User: What surface does this nanobody cover on its target, a DUF3168 domain-containing protein from Corynebacterium?

Target: MTDQRWGFPAHDDVVMNLLEDTFDTELVWVGSWEPDQDTADEYLATVIVTDNGYNTIDEERWATVEIEVQAEKRADAKRLAAEVATVLNALPGRDVRGVLVDDVVENTGPRMVGDIDHTKRTYGMVYTLAFRKQIVEGD

Starting nanobody: QVQLVESGGGLVQPGRSLRLSCAASGYAVSRITMAWYRQAPGKQRELVASIYKNGITNYADSVKGRFTISRDNGKNTVYLQMNSLKPEDTAVYYCNVFLTDYWGQGTQVTVSS

The two are predicted to dock like this:
Amino acid sequence: MTDQRWGFPAHDDVVMNLLEDTFDTELVWVGSWEPDQDTADEYLATVIVTDNGYNTIDEERWATVEIEVQAEKRADAKRLAAEVATVLNALPGRDVRGVLVDDVVENTGPRMVGDIDHTKRTYGMVYTLAFRKQIVEGD
Amino acid sequence: QVQLVESGGGLVQPGRSLRLSCAASGYAVSRITMAWYRQAPGKQRELVASIYKNGITNYADSVKGRFTISRDNGKNTVYLQMNSLKPEDTAVYYCNVFLTDYWGQGTQVTVSS
Repeated sequence: MTDQRWGFPAHDDVVMNLLEDTFDTELVWVGSWEPDQDTADEYLATVIVTDNGYNTIDEERWATVEIEVQAEKRADAKRLAAEVATVLNALPGRDVRGVLVDDVVENTGPRMVGDIDHTKRTYGMVYTLAFRKQIVEGD
Repeated sequence: QVQLVESGGGLVQPGRSLRLSCAASGYAVSRITMAWYRQAPGKQRELVASIYKNGITNYADSVKGRFTISRDNGKNTVYLQMNSLKPEDTAVYYCNVFLTDYWGQGTQVTVSS
């Protein structure tokens, strides 16, 4: 479905598209749900972008994503999380594949998340993106 | 096999410029994030600059405005243009493919009167 409509973009898709345009997707898996173990093991790192809801007031939508970065080595997870934060914080006033992002708020910067399973190291972060209504692709 | 070869280092006077090159094989530089690091004697290796797949760049505060990272996809090479060099820029400079253990051998940059 490629019909255009006047509305708000799917914020998790916008973030995933940004990350796919930023990093080598043969090395870094990007998705909106946790991949199974076999899939995750094929990559140096995984980035999970979770829709954490939004508020809409008039013509503005403030939409939140949770982002988890996982890698075998803690230093790699920390490094990738910092680069994700860098590109998100640079996003205000830019577009992602034609979708304009008006503002970005860092609610929680990268932090290590406790993990009972020590095969992967996890960093989590939370960002809110602001959108105006705009022409977006349909469902 | 990924191989990275740095070149372009040398001895220069303060205020002068150098351009470092990182020739890559085994990976297309257009598909990956490349970074320059440096290590001065007795110090830890520090990030200098990154260039992402989509062309966005990032710089350490100490070099911002003076150094420029760029790439030439046709030559499969990443560059670090270093202008207004200072004695504190003296270090061995390394290129790295982000998230990997692929490092070059390093190239020495010495800035002294």

Expert: It covers two helical stretches and neighbouring loops and strands, where acidic side chains surround a hydrophobic patch. Structures and outcomes here are computed rather than measured, reflecting how a prediction rates each variant's interface. Numbering runs sequentially along each chain, without an antibody scheme.

User: The first step changes the nanobody by Y27G and N96G. Y27 in CDR1 grazes target L27, and N96 in CDR3 hydrogen-bonds to target R79. Characterise the outcome.

Expert: Predicted binding is impaired, with no reliable pose. Two glycines may loosen the loops, but neither can be blamed individually.

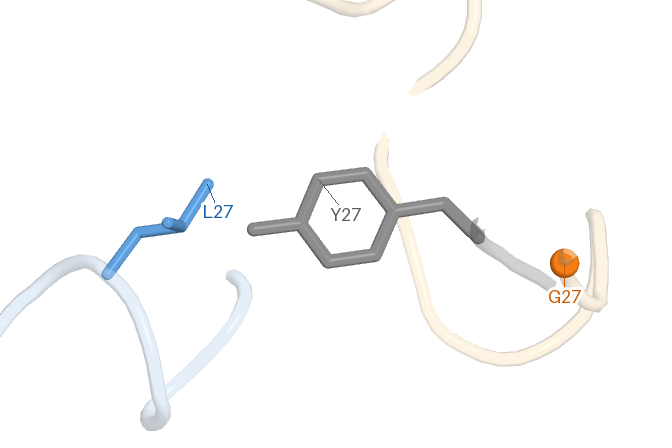
Y27G beside target L27, with the old side chain gray, the new orange and target residues blue. Here and below, any dashes link polar atoms that lie close in one sampled model; some don't hold up in repeat predictions, and the text doesn't count them.

User: T33 in CDR1 brushes target T22 and F23, while D101 in CDR3 forms a salt bridge with target K73. Is T33I with D101I better, worse or the same?

Expert: Far worse, as modelled, and its placement is uncertain. Isoleucine can neither pair with lysine nor hydrogen-bond through its side chain, which may matter.

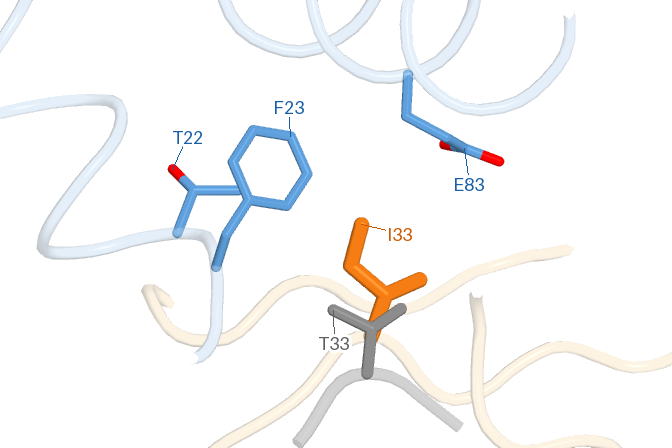
T33I with target T22, F23 and E83.

User: Y52 in CDR2 lies against target T22, F23, E83 and V87, hydrogen-bonding to E83. F98 in CDR3 contacts target F23, R79, L80 and E83. How is binding affected by Y52Q and F98L?

Expert: Very negatively, in the prediction. No convincing complex forms, perhaps because both rings covering the hydrophobic patch disappear together.

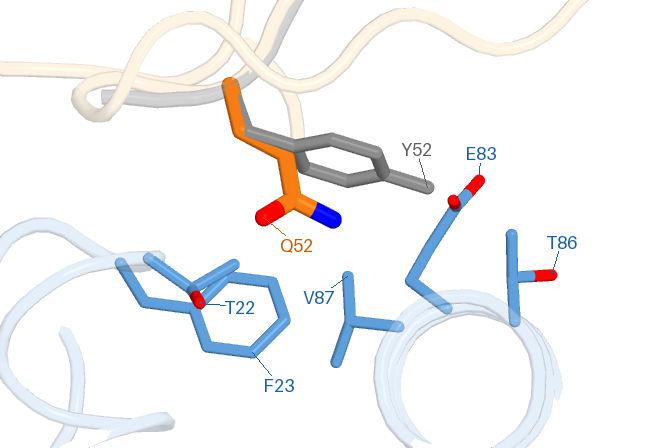
Y52Q overlaid on the parent's pose, with target T22, F23, E83 and V87.

User: Y27 only skims target L27, as I56 in CDR2 does target R94. Should I expect Y27K and I56H to leave binding intact or change it?

Expert: Expect a change for the better, making this the parent sequence. K27 forms salt bridges with target D24 and E26, while H56 rests against target R94 and hydrogen-bonds to it. Either gain could outweigh the losses elsewhere: binder N54 and N96 lose hydrogen bonds to target T22 and R79 respectively, and framework Y37 stops packing against R79.

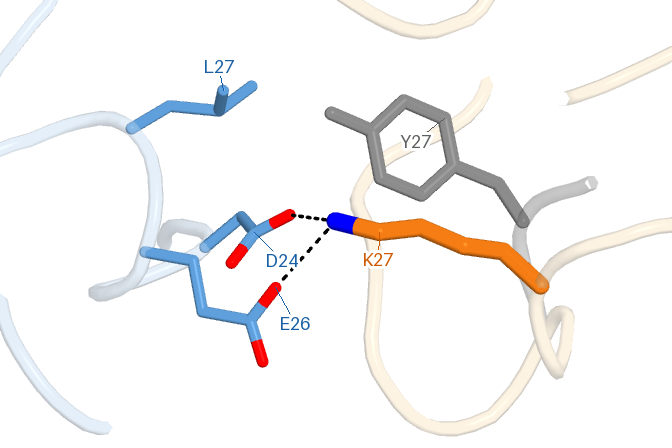
Y27K with target D24, E26 and L27.

User: Next come Y52I and K53R. Y52 covers the hydrophobic patch. Its neighbour K53 lies along target D21, T22 and F23, hydrogen-bonding to the backbone of E20, T22 and F23. What is the outcome?

Expert: Severely impaired binding is predicted, without a dependable pose. Isoleucine lacks tyrosine's ring and hydroxyl, and arginine's broader tip may fit poorly despite preserving the charge.

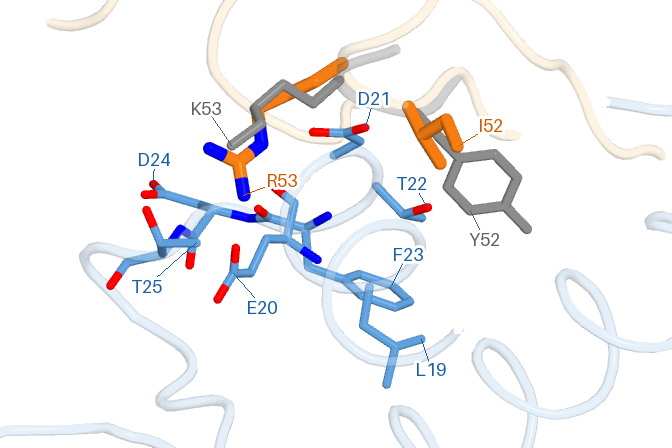
K53R and Y52I overlaid on the parent's pose, with target E20 through D24.

User: I32 in CDR1 leans on target D24, and L99 in CDR3 on target D76 and L80. How does I32R with L99T compare with the parent sequence?

Expert: It is predicted to be much worse, with no clear docking position. Arginine may crowd its site, or threonine may cover target L80 too poorly.

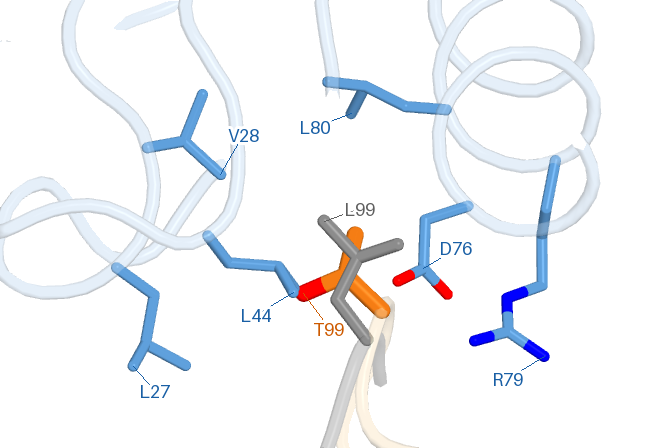
L99T with target D76, R79 and L80.

User: K27 pairs with target D24 and E26, and N58 in CDR2 contacts target T86. What do K27N and N58F do to binding?

Expert: They hurt it badly in the model, leaving the pose unresolved. Asparagine gives up the charge suited to that acidic loop, and phenylalanine may be too bulky.

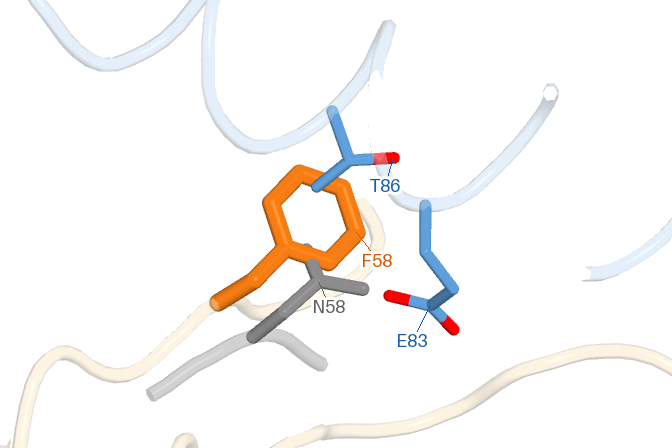
N58F with target E83 and T86.

User: I32 sits against target D24, and N96 now hardly reaches target R79. Will I32T and N96G leave binding intact?

Expert: They change predicted binding for the better, and both enter the parent sequence. T32 keeps the packing and adds a hydrogen bond to target D24, plausibly because it is branched like isoleucine but carries a hydroxyl. G96 makes no lasting contact. Its share of the gain is unknown, but the glycine from the first step is evidently tolerated here.

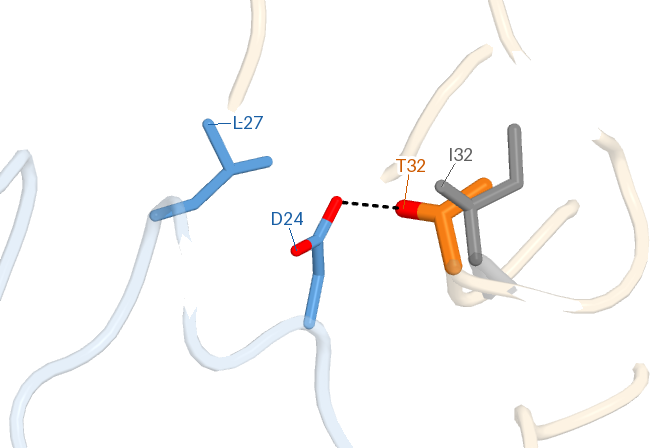
I32T with target D24 and L27.

User: In CDR2, S50 just reaches target E83, while N54 nestles against target D21 with a hydrogen bond between their backbones. Characterise S50K with N54L.

Expert: Computed binding is greatly impaired, and no trustworthy arrangement emerges. Lysine may lack room, or leucine may disturb the loop shape behind that backbone bond.

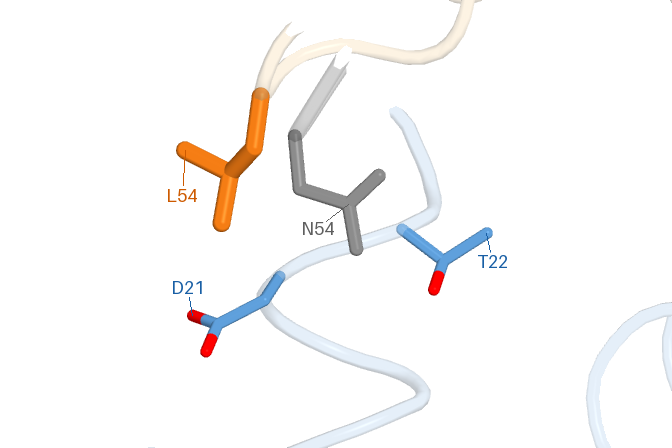
N54L with target D21 and T22.

User: Y52 contacts target T22, F23 and V87 and bonds to E83; N58 touches target T86. Is Y52W with N58S better, worse or the same?

Expert: Far worse by prediction, with no settled pose. Tryptophan is aromatic but larger and without the hydroxyl, so a ring alone may not suffice. Shortening residue 58 could also contribute.

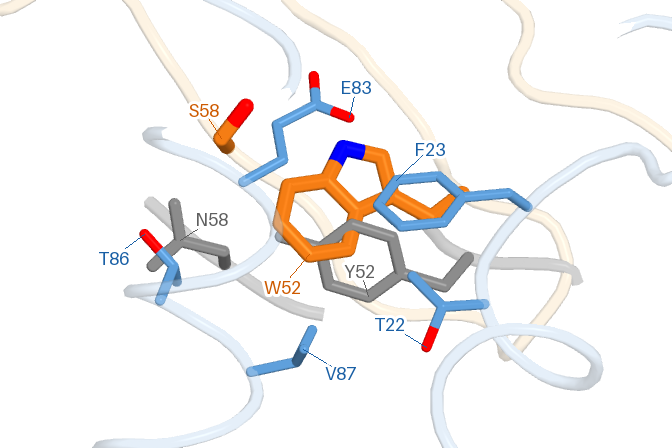
Y52W and N58S with target F23, E83, T86 and V87.

User: How about Y52N with T100S? Y52 holds those same contacts, and T100 in CDR3 lightly touches target L27 and L44.

Expert: Modelled binding suffers heavily, and the nanobody cannot be placed reliably. Asparagine seems too short to replace tyrosine, though the serine's effect is not separated.

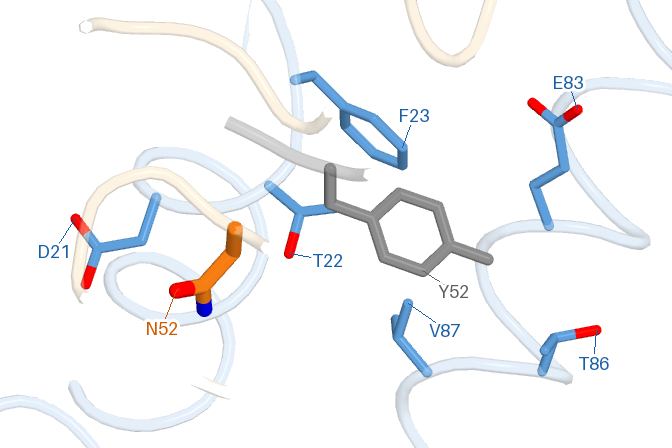
Y52N with target T22, F23, E83 and V87.

User: H56 packs against and bonds to target R94; F98 meets target F23, R79, L80 and E83. Should I expect H56E and F98W to change binding?

Expert: Yes, expect a large change for the worse, although E56 forms a salt bridge with target R94 and W98 keeps the same partners. Binder T33 loses a hydrogen bond to the backbone of target T22, and binder N58 leaves target T86. The larger ring may shift the nanobody, but the contacts do not settle the cause.

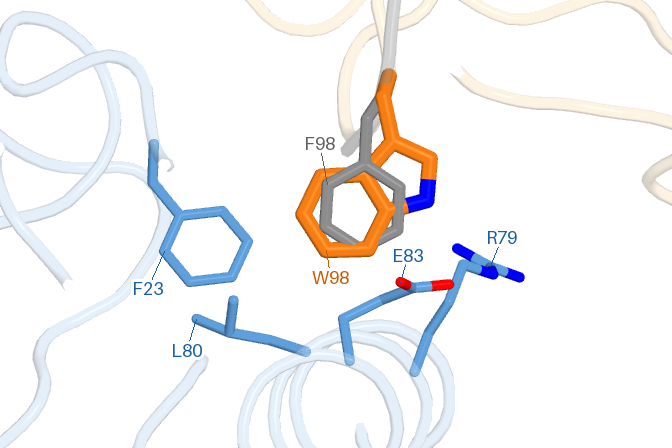
F98W with target F23, R79, L80 and E83.

User: T32 bonds to target D24, and Y52 to target E83 beside the hydrophobic patch. What is the outcome of T32A with Y52D?

Expert: Predicted binding is sharply impaired, with no credible pose. Both hydroxyls go, and aspartate probably faces repulsion from target E83.

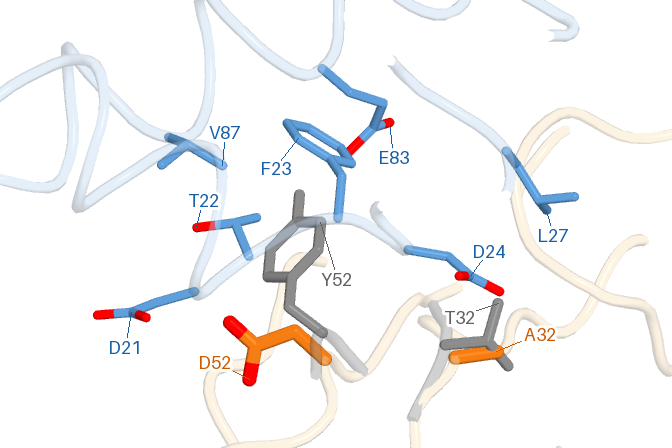
Y52D and T32A overlaid on the parent's pose, with target F23, D24, E83 and V87.

User: H56 engages target R94, while T100 skims target L27 and L44. Is H56E with T100W better, worse or the same?

Expert: Much worse in the prediction, and its docking is uncertain. Tryptophan may not fit, but both variants carrying E56 fare poorly, so glutamate is also suspect.

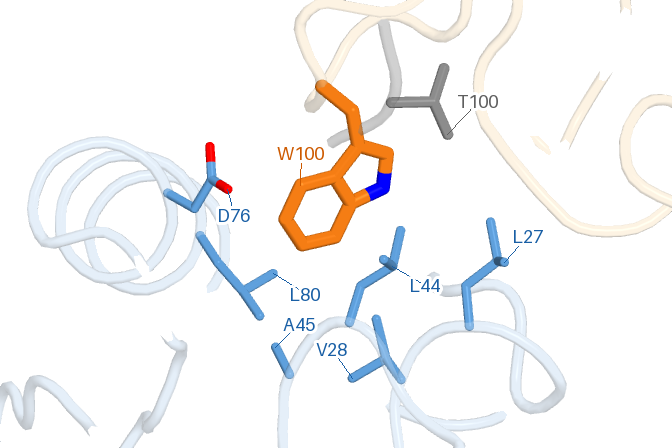
T100W with target L27, V28, L44 and L80.

User: R31 in CDR1 now only brushes target D24 and E26, and K53 bonds to the target backbone. How do R31D and K53T affect binding?

Expert: Very negatively, as computed, with no firm placement. Aspartate brings negative charge to an acidic loop, and threonine probably lacks lysine's reach.

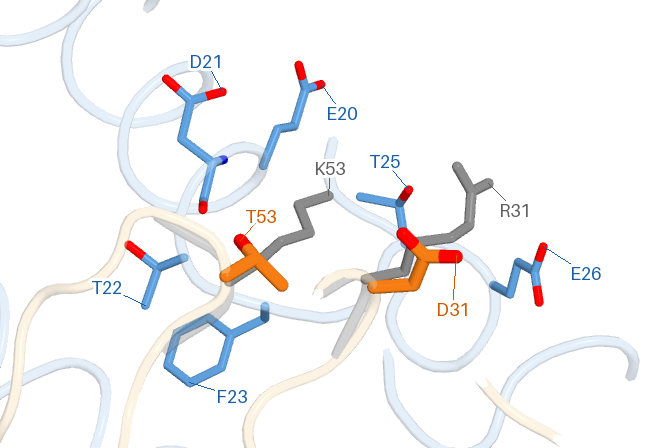
K53T and R31D overlaid on the parent's pose, with target E20, T22, F23 and E26.

User: T32 bonds to target D24, and K53 to the backbone around target T22. Would T32L and K53E leave binding intact?

Expert: No, predicted binding becomes far worse, without a well-defined complex. Leucine cannot supply the side-chain hydrogen bond, and glutamate reverses the charge near target E20 and D21.

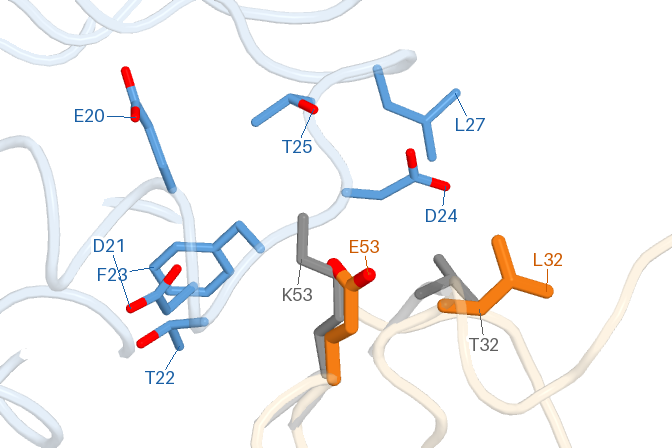
K53E and T32L overlaid on the parent's pose, with target E20, D21, F23 and D24.

User: Which design comes out best, and what does this target want?

Expert: The best carries Y27K, I32T, I56H and N96G. Its predicted binding is far better than the start's, though confidence in the interface is only moderate.

Final nanobody: QVQLVESGGGLVQPGRSLRLSCAASGKAVSRTTMAWYRQAPGKQRELVASIYKNGHTNYADSVKGRFTISRDNGKNTVYLQMNSLKPEDTAVYYCGVFLTDYWGQGTQVTVSS

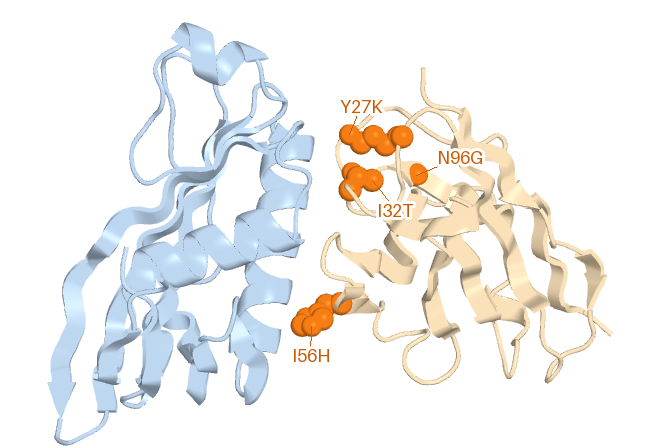
The final complex, with the target pale blue, the binder pale orange and changed side chains as orange spheres.

The predictions favor binder Y52 and F98 over the patch around target F23, with tyrosine's hydroxyl reaching target E83 and binder L99 covering target L80. Along the target's acidic stretch, they favor K27 for charge pairing, a small hydrogen-bond donor at T32, and T33, K53 and N54 for gripping the target backbone. At the edges, binder H56 suits target R94, and binder N58 rests on target T86.

They disfavor replacing Y52 or K53, enlarging F98, and adding acidic side chains at binder positions 31, 52, 53 or 56. Because every step pairs two changes, these preferences for individual positions remain inferences.